The target was the bacterial endoribonuclease HigB.

Target sequence: MPRIKIILDVIEVAQTLEELDIIGFGFHALTGDKAGRYAITVLRNWRITFGWCNAEAIDIDLEDYHGK

Starting nanobody (both chains numbered sequentially, without an antibody scheme): QVQLVESGGALVQPGGSLRLSCAASGFTSTPLAMRWYRQAPGKEREWVAGMNALINKLSYEDSVKGRFTISRDDARNTVYLQMNSLKPEDTAVYYCNVISDGRYWGQGTQVTVSS

Structure prediction before any mutation:
């Protein structure tokens, strides 16, 4: 899926969270039990989520999410 | 085949300056990101400064802003870190990190800031 690769490449090179706030990415911080993590919209109900530490994304995951 | 070699680390007095170099070889494509990290004894490696070549953006960790400058010489495939107004807290092994078709690390160069 080309969009997933594009998002992962952008995440890989980003040094600050500001660099991920790209039009069309839906970049935002998560709340609740996922506080401290961030999300980028892939398609429909799918998103890439990740933590952020030391200028790097950590614990990258692909998630099926419902109506957030 | 890909190699990163850091150099320029030295013992320097507080307030002094050093320029670190990271010579890159064996790359088949232009790097997408070039970064400097440092690791003090007994501590985790920490990001210091970096260049996001996709958007031509330089970024710095707060404690080095205004003192450190990252730069690149594309013709020489070399990344630099100019370090001014050095403090004892800057004492660490400094590592170059490059992202291209993969993520690559050098072996590090020791910077010691001491009277």

All structures and binding outcomes described here were predicted by computation rather than measured.

## Round 1

T30P/L32F/K57R/S59A outperformed the starting design in silico and became the incumbent. In CDR2, the binder's K57 had formed a salt bridge with target E18 and rested against E19, whereas R57 made a backbone hydrogen bond with target Q15. A59 stayed against Q15 but lacked the serine's hydrogen bond to E19. In CDR1, F32 covered target V13 as leucine had, and position 30 made no lasting contact. No single substitution could be credited.

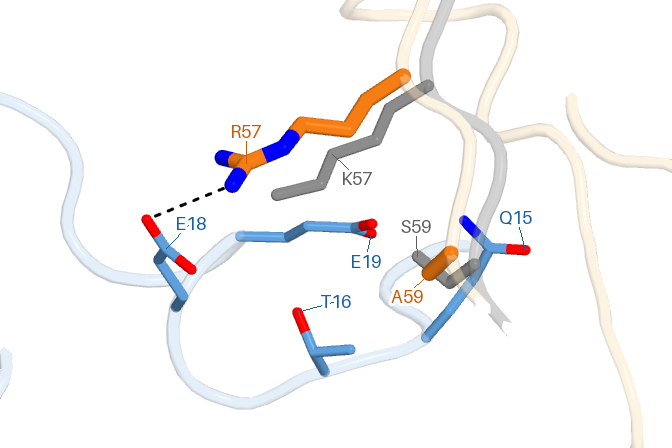
K57R/S59A near target Q15, T16, E18 and E19, with old side chains gray, new ones orange and target residues blue. Here and below, any dashes link polar atoms that lie close in one sampled model; the text follows the consensus of the predictions, so the two can differ.

## Round 2

G50E/I55F underperformed the incumbent in silico by a wide margin, and no reliable complex was predicted. The binder's G50 had made a backbone hydrogen bond with target Q15, while I55 had leaned on target E19. So close a backbone approach may leave no room for glutamate, although the bulkier phenylalanine could also have contributed.

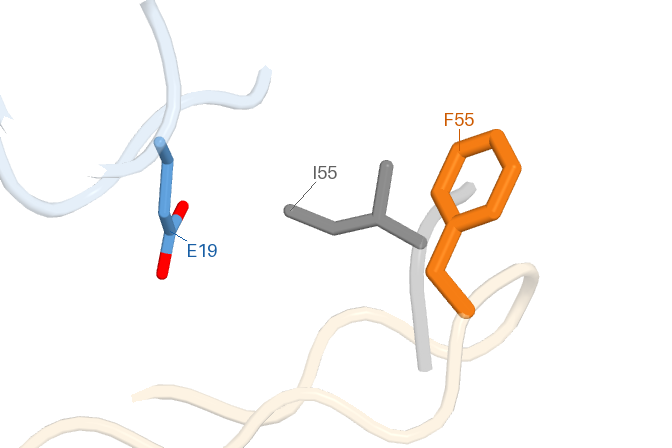
I55F beside target E19, with the variant superimposed on the earlier pose.

## Round 3

With F32Y/L54M/I55S/A59M, the binder greatly underperformed in silico and could not be placed with confidence. Its F32 and L54 had shared target V13, I55 had met E19, and A59 had lain against Q15. Added polarity at 32 and 55 or added length at 54 and 59 might each have disturbed these nonpolar contacts.

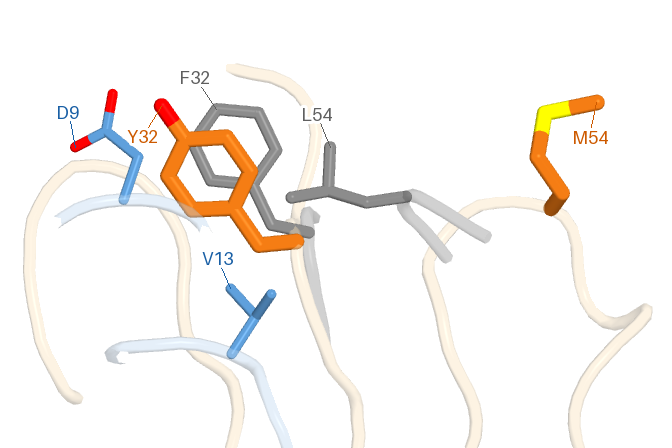
F32Y/L54M near target D9 and V13, overlaid on the earlier pose.

## Round 4

A59L/R103L also underperformed heavily in silico, leaving the binding mode uncertain. The binder's R103, in CDR3, had formed salt bridges with target E12 and E56, which an uncharged leucine cannot do. Lost charge pairing was a plausible cause, as was crowding of target Q15 by the larger residue at 59.

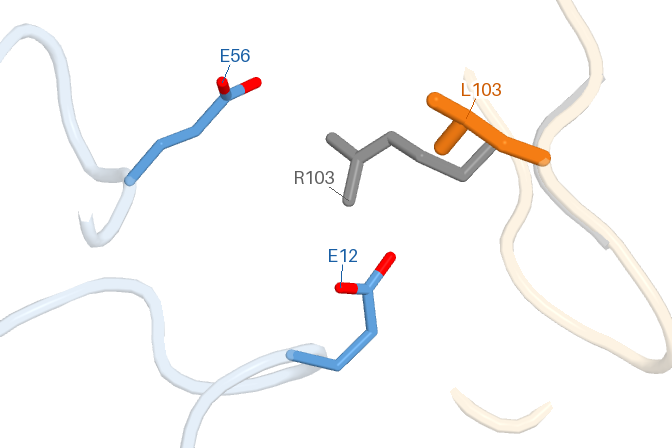
R103L near target E12 and E56, overlaid on the earlier pose.

## Round 5

R35G/L58E substantially underperformed the incumbent in silico and yielded no dependable structure. The binder's R35, in CDR1, had hydrogen-bonded to the backbone of target E12, V13, A14 and A55, linking a helix and its following loop to a separate loop. Glycine has no side chain to do this. Since L58 had only grazed target Q15, the arginine seemed the greater loss, though glutamate also brought negative charge toward an acidic surface.

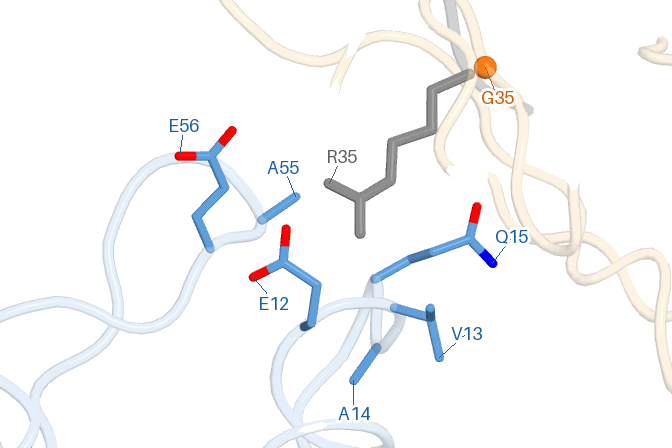
R35G near target E12, V13, A14, Q15, A55 and E56, overlaid on the earlier pose.

## Round 6

For R57E/R103S, in silico underperformance was again large, with no credible placement on the target. Serine at binder position 103 could not maintain the salt bridges to target E12 and E56. Position 57, whose arginine had made a backbone hydrogen bond with Q15, now carried a negative charge near target E18 and E19. Both substitutions probably worsened the electrostatic match.

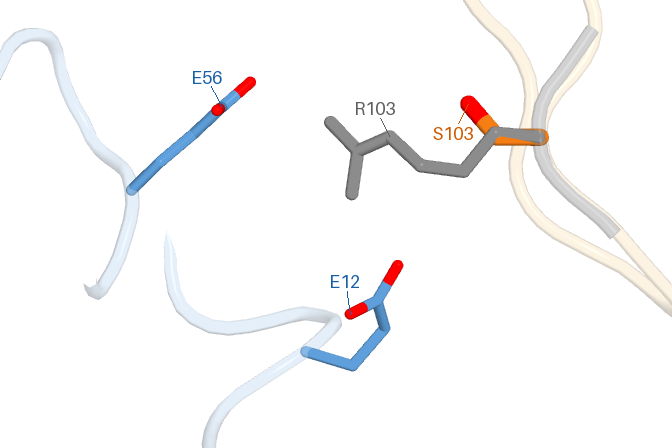
R103S near target E12 and E56, overlaid on the earlier pose.

## Round 7

G50S/L54I markedly underperformed in silico, and its docking was unresolved. The binder's L54 had rested on target V13, a nonpolar contact that isoleucine could in principle preserve. Suspicion therefore fell on serine at 50, where even a small side chain might obstruct the backbone's approach to target Q15.

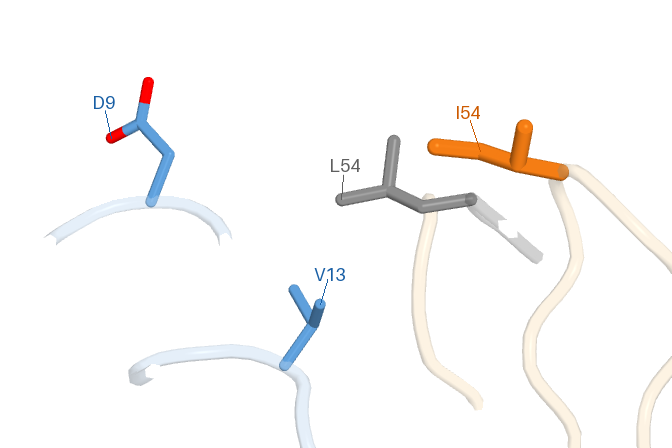
L54I near target D9 and V13, overlaid on the earlier pose.

## Round 8

R35K/R57L underperformed the incumbent in silico. The binder's K35 kept hydrogen bonds to the backbone of target E12 and A14 and lay against Q15, but missed V13 and A55, perhaps because lysine's amine spans less than arginine's guanidinium. L57 leaned on target E19 without the former backbone bond to Q15. The binder's G50 also lost its bond to Q15, and W47 hydrogen-bonded to that residue instead of packing against it.

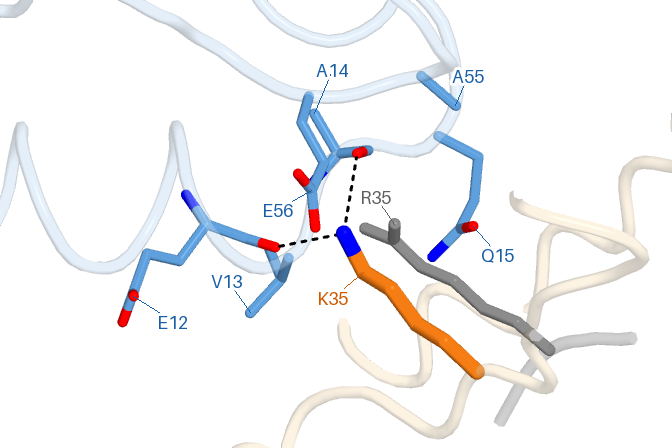
R35K among target E12, V13, A14, Q15, A55 and E56.

## Round 9

The I55F/R57Y variant underperformed in silico, and its position on the target was doubtful. Aromatic rings replaced the binder's I55, which had touched target E19, and R57, which had made a backbone bond with Q15. Their bulk, or the loss of positive charge beside the target's glutamates, may have been responsible.

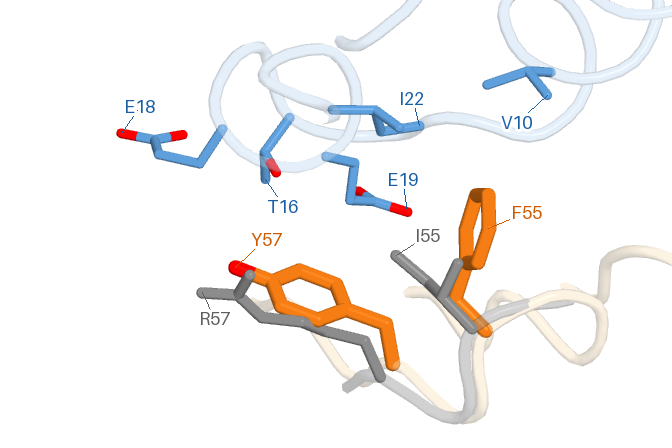
I55F/R57Y near target V10, T16, E18, E19 and I22.

## Round 10

L58S/I99L likewise underperformed in silico without a trustworthy model of the complex. The binder's L58 had been marginal to the interface, whereas I99 in CDR3 had sat against target E12 and V13. Leucine is similarly hydrophobic but branches differently and might have fitted this helix less well. An indirect effect of serine on CDR2 was also possible.

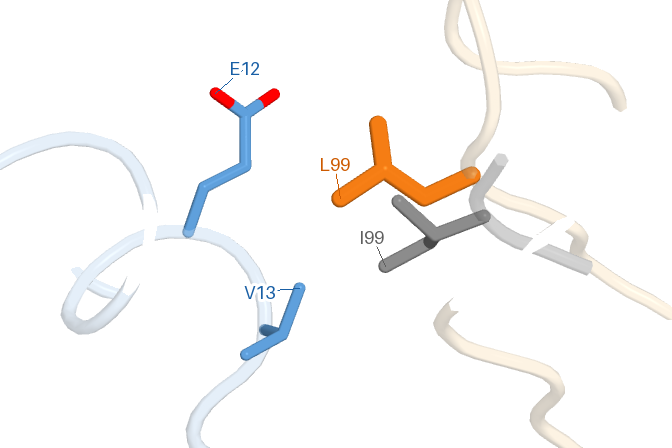
I99L beside target E12 and V13.

## Round 11

A33G/L54I outperformed the incumbent in silico by a wide margin and replaced it. The binder's A33 had pressed against target V13, which G33 only brushed. I54 extended the leucine's contact with V13 to D9 and V10, and F32 also reached D9, while R35 lost its bond to the E12 backbone. Removing the methyl group at 33 may have let neighboring side chains settle along the helix, but the substitutions were not separated. The presence of L54I here further implicated G50S in round 7.

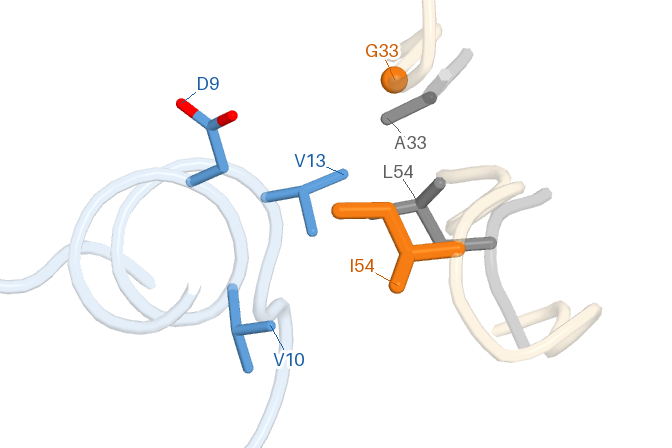
A33G/L54I near target D9, V10 and V13.

## Round 12

A53L/L58I outperformed the incumbent in silico, and both substitutions were carried forward. Binder position 53 had no persistent target contact before or after, and I58 skimmed target Q15 as leucine had. The contacts did not explain the gain, which might have arisen from the conformation of CDR2.

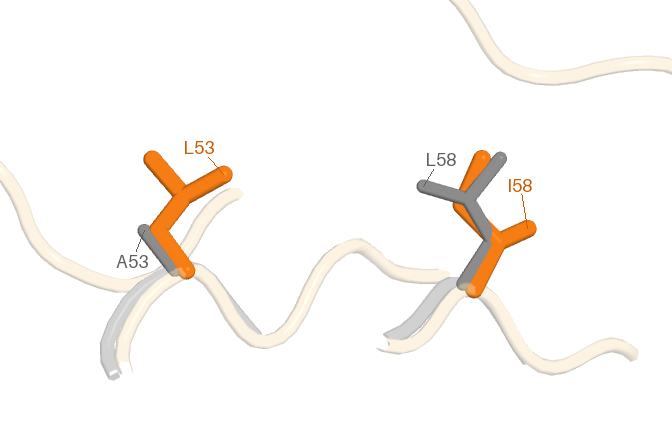
A53L/L58I, with no target residue near enough to be drawn.

## Round 13

I99S/R103Y severely underperformed the new incumbent in silico, and no convincing complex emerged. The binder's I99 had covered target E12 and V13. R103 had lain along E12, hydrogen-bonded to its backbone and formed salt bridges with E12 and E56. Serine offered little nonpolar surface and tyrosine no charge, so both CDR3 anchors were probably compromised.

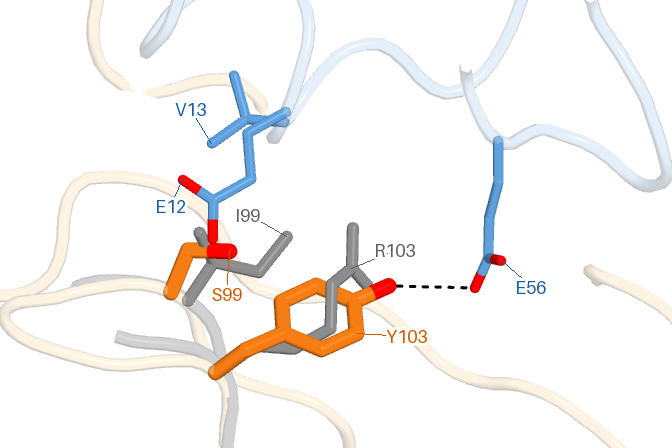
I99S/R103Y near target E12, V13 and E56.

## Round 14

Although chemically modest, N52S/I58V greatly underperformed in silico. The binder's S52 still touched target V13 but lacked the asparagine's hydrogen bond to E19, presumably because it was too short. R57 also lost its backbone bond with target Q15. V58 remained as peripheral as isoleucine, making position 52 the likelier cause.

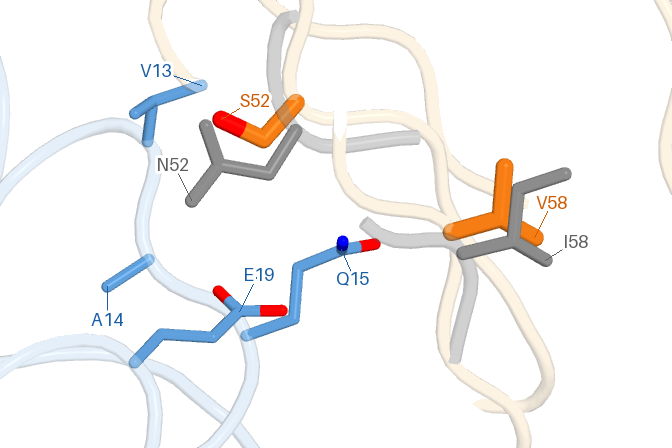
N52S/I58V near target V13, A14, Q15 and E19.

## Round 15

F32L/R35P underperformed considerably in silico. The binder's L32 kept target V13 but no longer reached D9. P35 rested against target Q15 and, having no hydrogen-bond donor, could not replace arginine's bonds to the backbone of V13, A14 and A55. Although W47 gained a hydrogen bond to Q15, R57 lost its contacts with Q15 and E19, and A59 left Q15, suggesting that CDR2 had loosened.

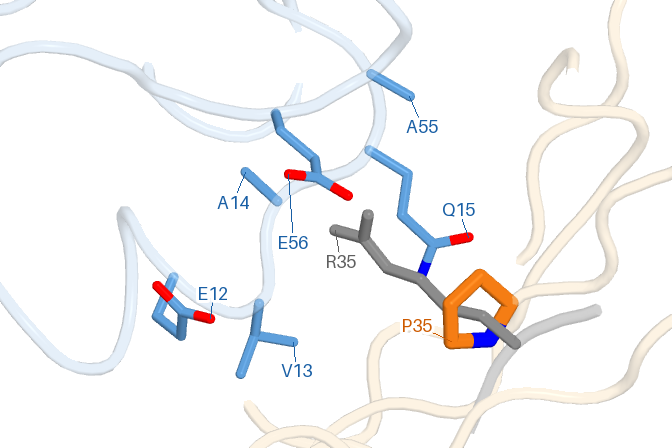
R35P among target E12, V13, A14, Q15, A55 and E56.

## Round 16

G50F/M51Q underperformed drastically in silico and had no well-defined binding mode. Both original binder residues had hydrogen-bonded to target Q15 through the backbone. Glutamine could in principle retain such a bond, whereas a phenyl ring at 50 probably blocked the approach, in keeping with the earlier variants at that position.

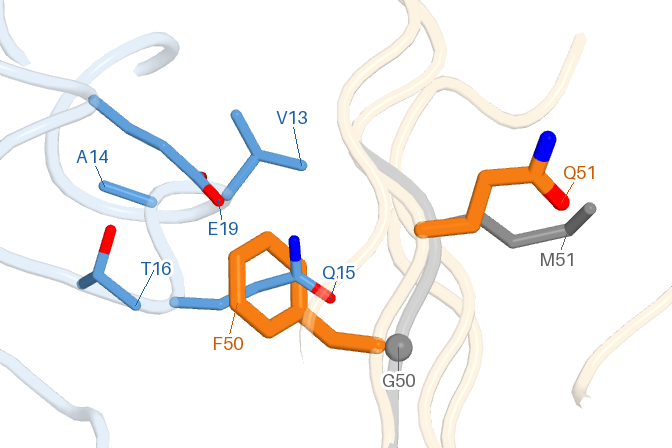
G50F/M51Q near target V13, A14, Q15, T16 and E19, overlaid on the earlier pose.

## Round 17

F32L/G33A/I54L/A59S, which restored starting residues, strongly underperformed the incumbent in silico. The binder's L32 lost target D9, and A33 again pressed on V13. S59 exchanged contact with target Q15 for a hydrogen bond to E19, and R57 lost its backbone bond with Q15. L54 still touched D9, V10 and V13, so that broader contact did not require isoleucine. The result supported the incumbent's residues as a set.

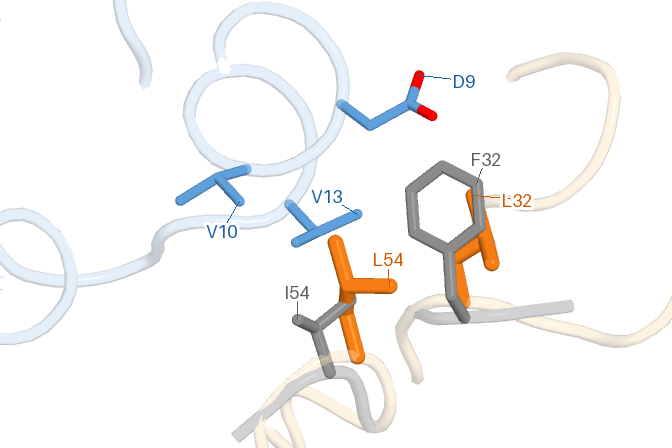
F32L/I54L near target D9, V10 and V13.

## Round 18

With G50A/R57Q, the design underperformed sharply in silico and could not be reliably positioned. Even a methyl group at binder position 50 may have hindered the backbone bond with target Q15. However, glutamine also removed the charge of R57, which had made a backbone bond with Q15 and rested against E19, so the cause remained ambiguous.

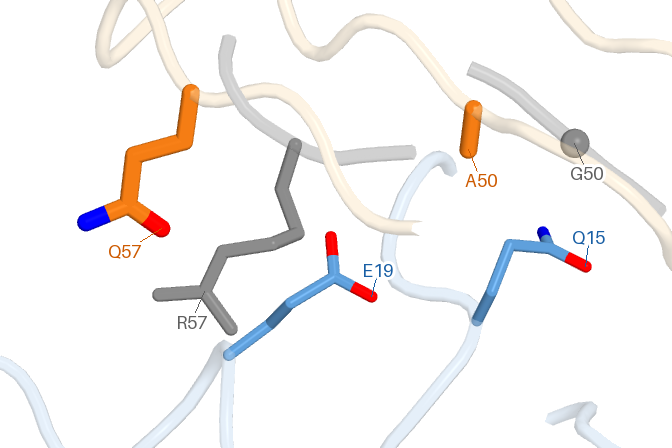
G50A/R57Q near target Q15 and E19, overlaid on the earlier pose.

## Round 19

F32K/I99N underperformed the incumbent in silico by a large margin. The binder's K32 formed a salt bridge with target D9 but left V13 and approached the like charge of target K5. N99 kept V13 but lost E12. The binder's R35 shifted from the backbone of V13 and A55 to that of E12 and to Q15, while W47 gained a hydrogen bond to Q15 and G50 lost its own. The new salt bridge apparently did not compensate for reduced hydrophobic cover on the helix.

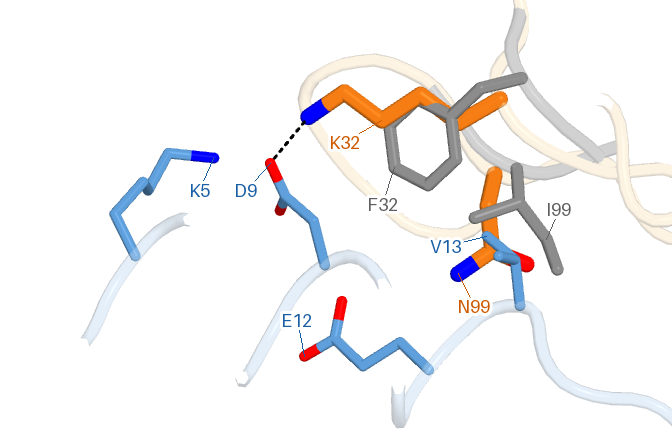
F32K/I99N near target K5, D9, E12 and V13.

## Final design and target preferences

The best design overall came from round 12 and carried T30P/L32F/A33G/A53L/L54I/K57R/L58I/S59A. It greatly outperformed the starting nanobody in silico, and its interface was predicted with moderate confidence.

Final sequence: QVQLVESGGALVQPGGSLRLSCAASGFTSPPFGMRWYRQAPGKEREWVAGMNLIINRIAYEDSVKGRFTISRDDARNTVYLQMNSLKPEDTAVYYCNVISDGRYWGQGTQVTVSS

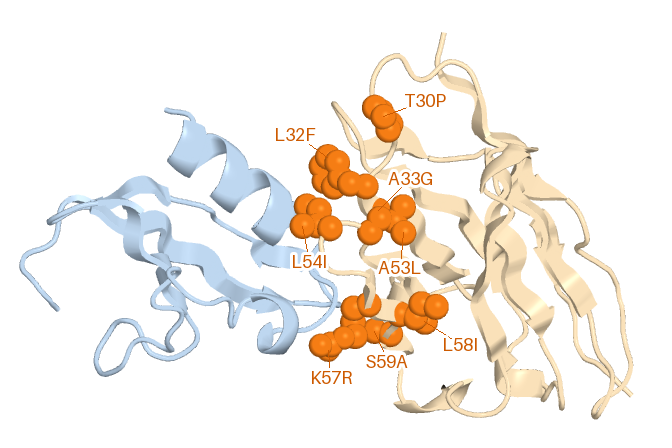
The final complex, with the target pale blue, the binder pale orange and side chains that differ from the start as orange spheres.

The predictions favored hydrophobic cover on the target helix bearing D9, V10, E12 and V13, supplied by the binder's F32, I54 and I99, with glycine at 33. They favored arginine at binder position 35, to hydrogen-bond the target backbone at V13, A14 and A55, and at 103, to pair with target E12 and E56.

Around target Q15 and E19, the preferred binder had close backbone contact through G50, M51 and R57, a small A59, nonpolar I55, and N52 as a hydrogen-bond donor to E19. Its framework residues were never varied: Y37 hydrogen-bonded to target E56, R45 and W47 made backbone bonds with target N54, and W47 also lay against target Q15 and A55.

Because substitutions always came in groups, individual preferences remained inferences. The predictions argued against any side chain at binder position 50, replacing the arginines at 35, 57 or 103, shortening N52, adding bulk at 55 or 59, placing polar residues at 32 or 99, and bringing negative charge toward this acidic surface.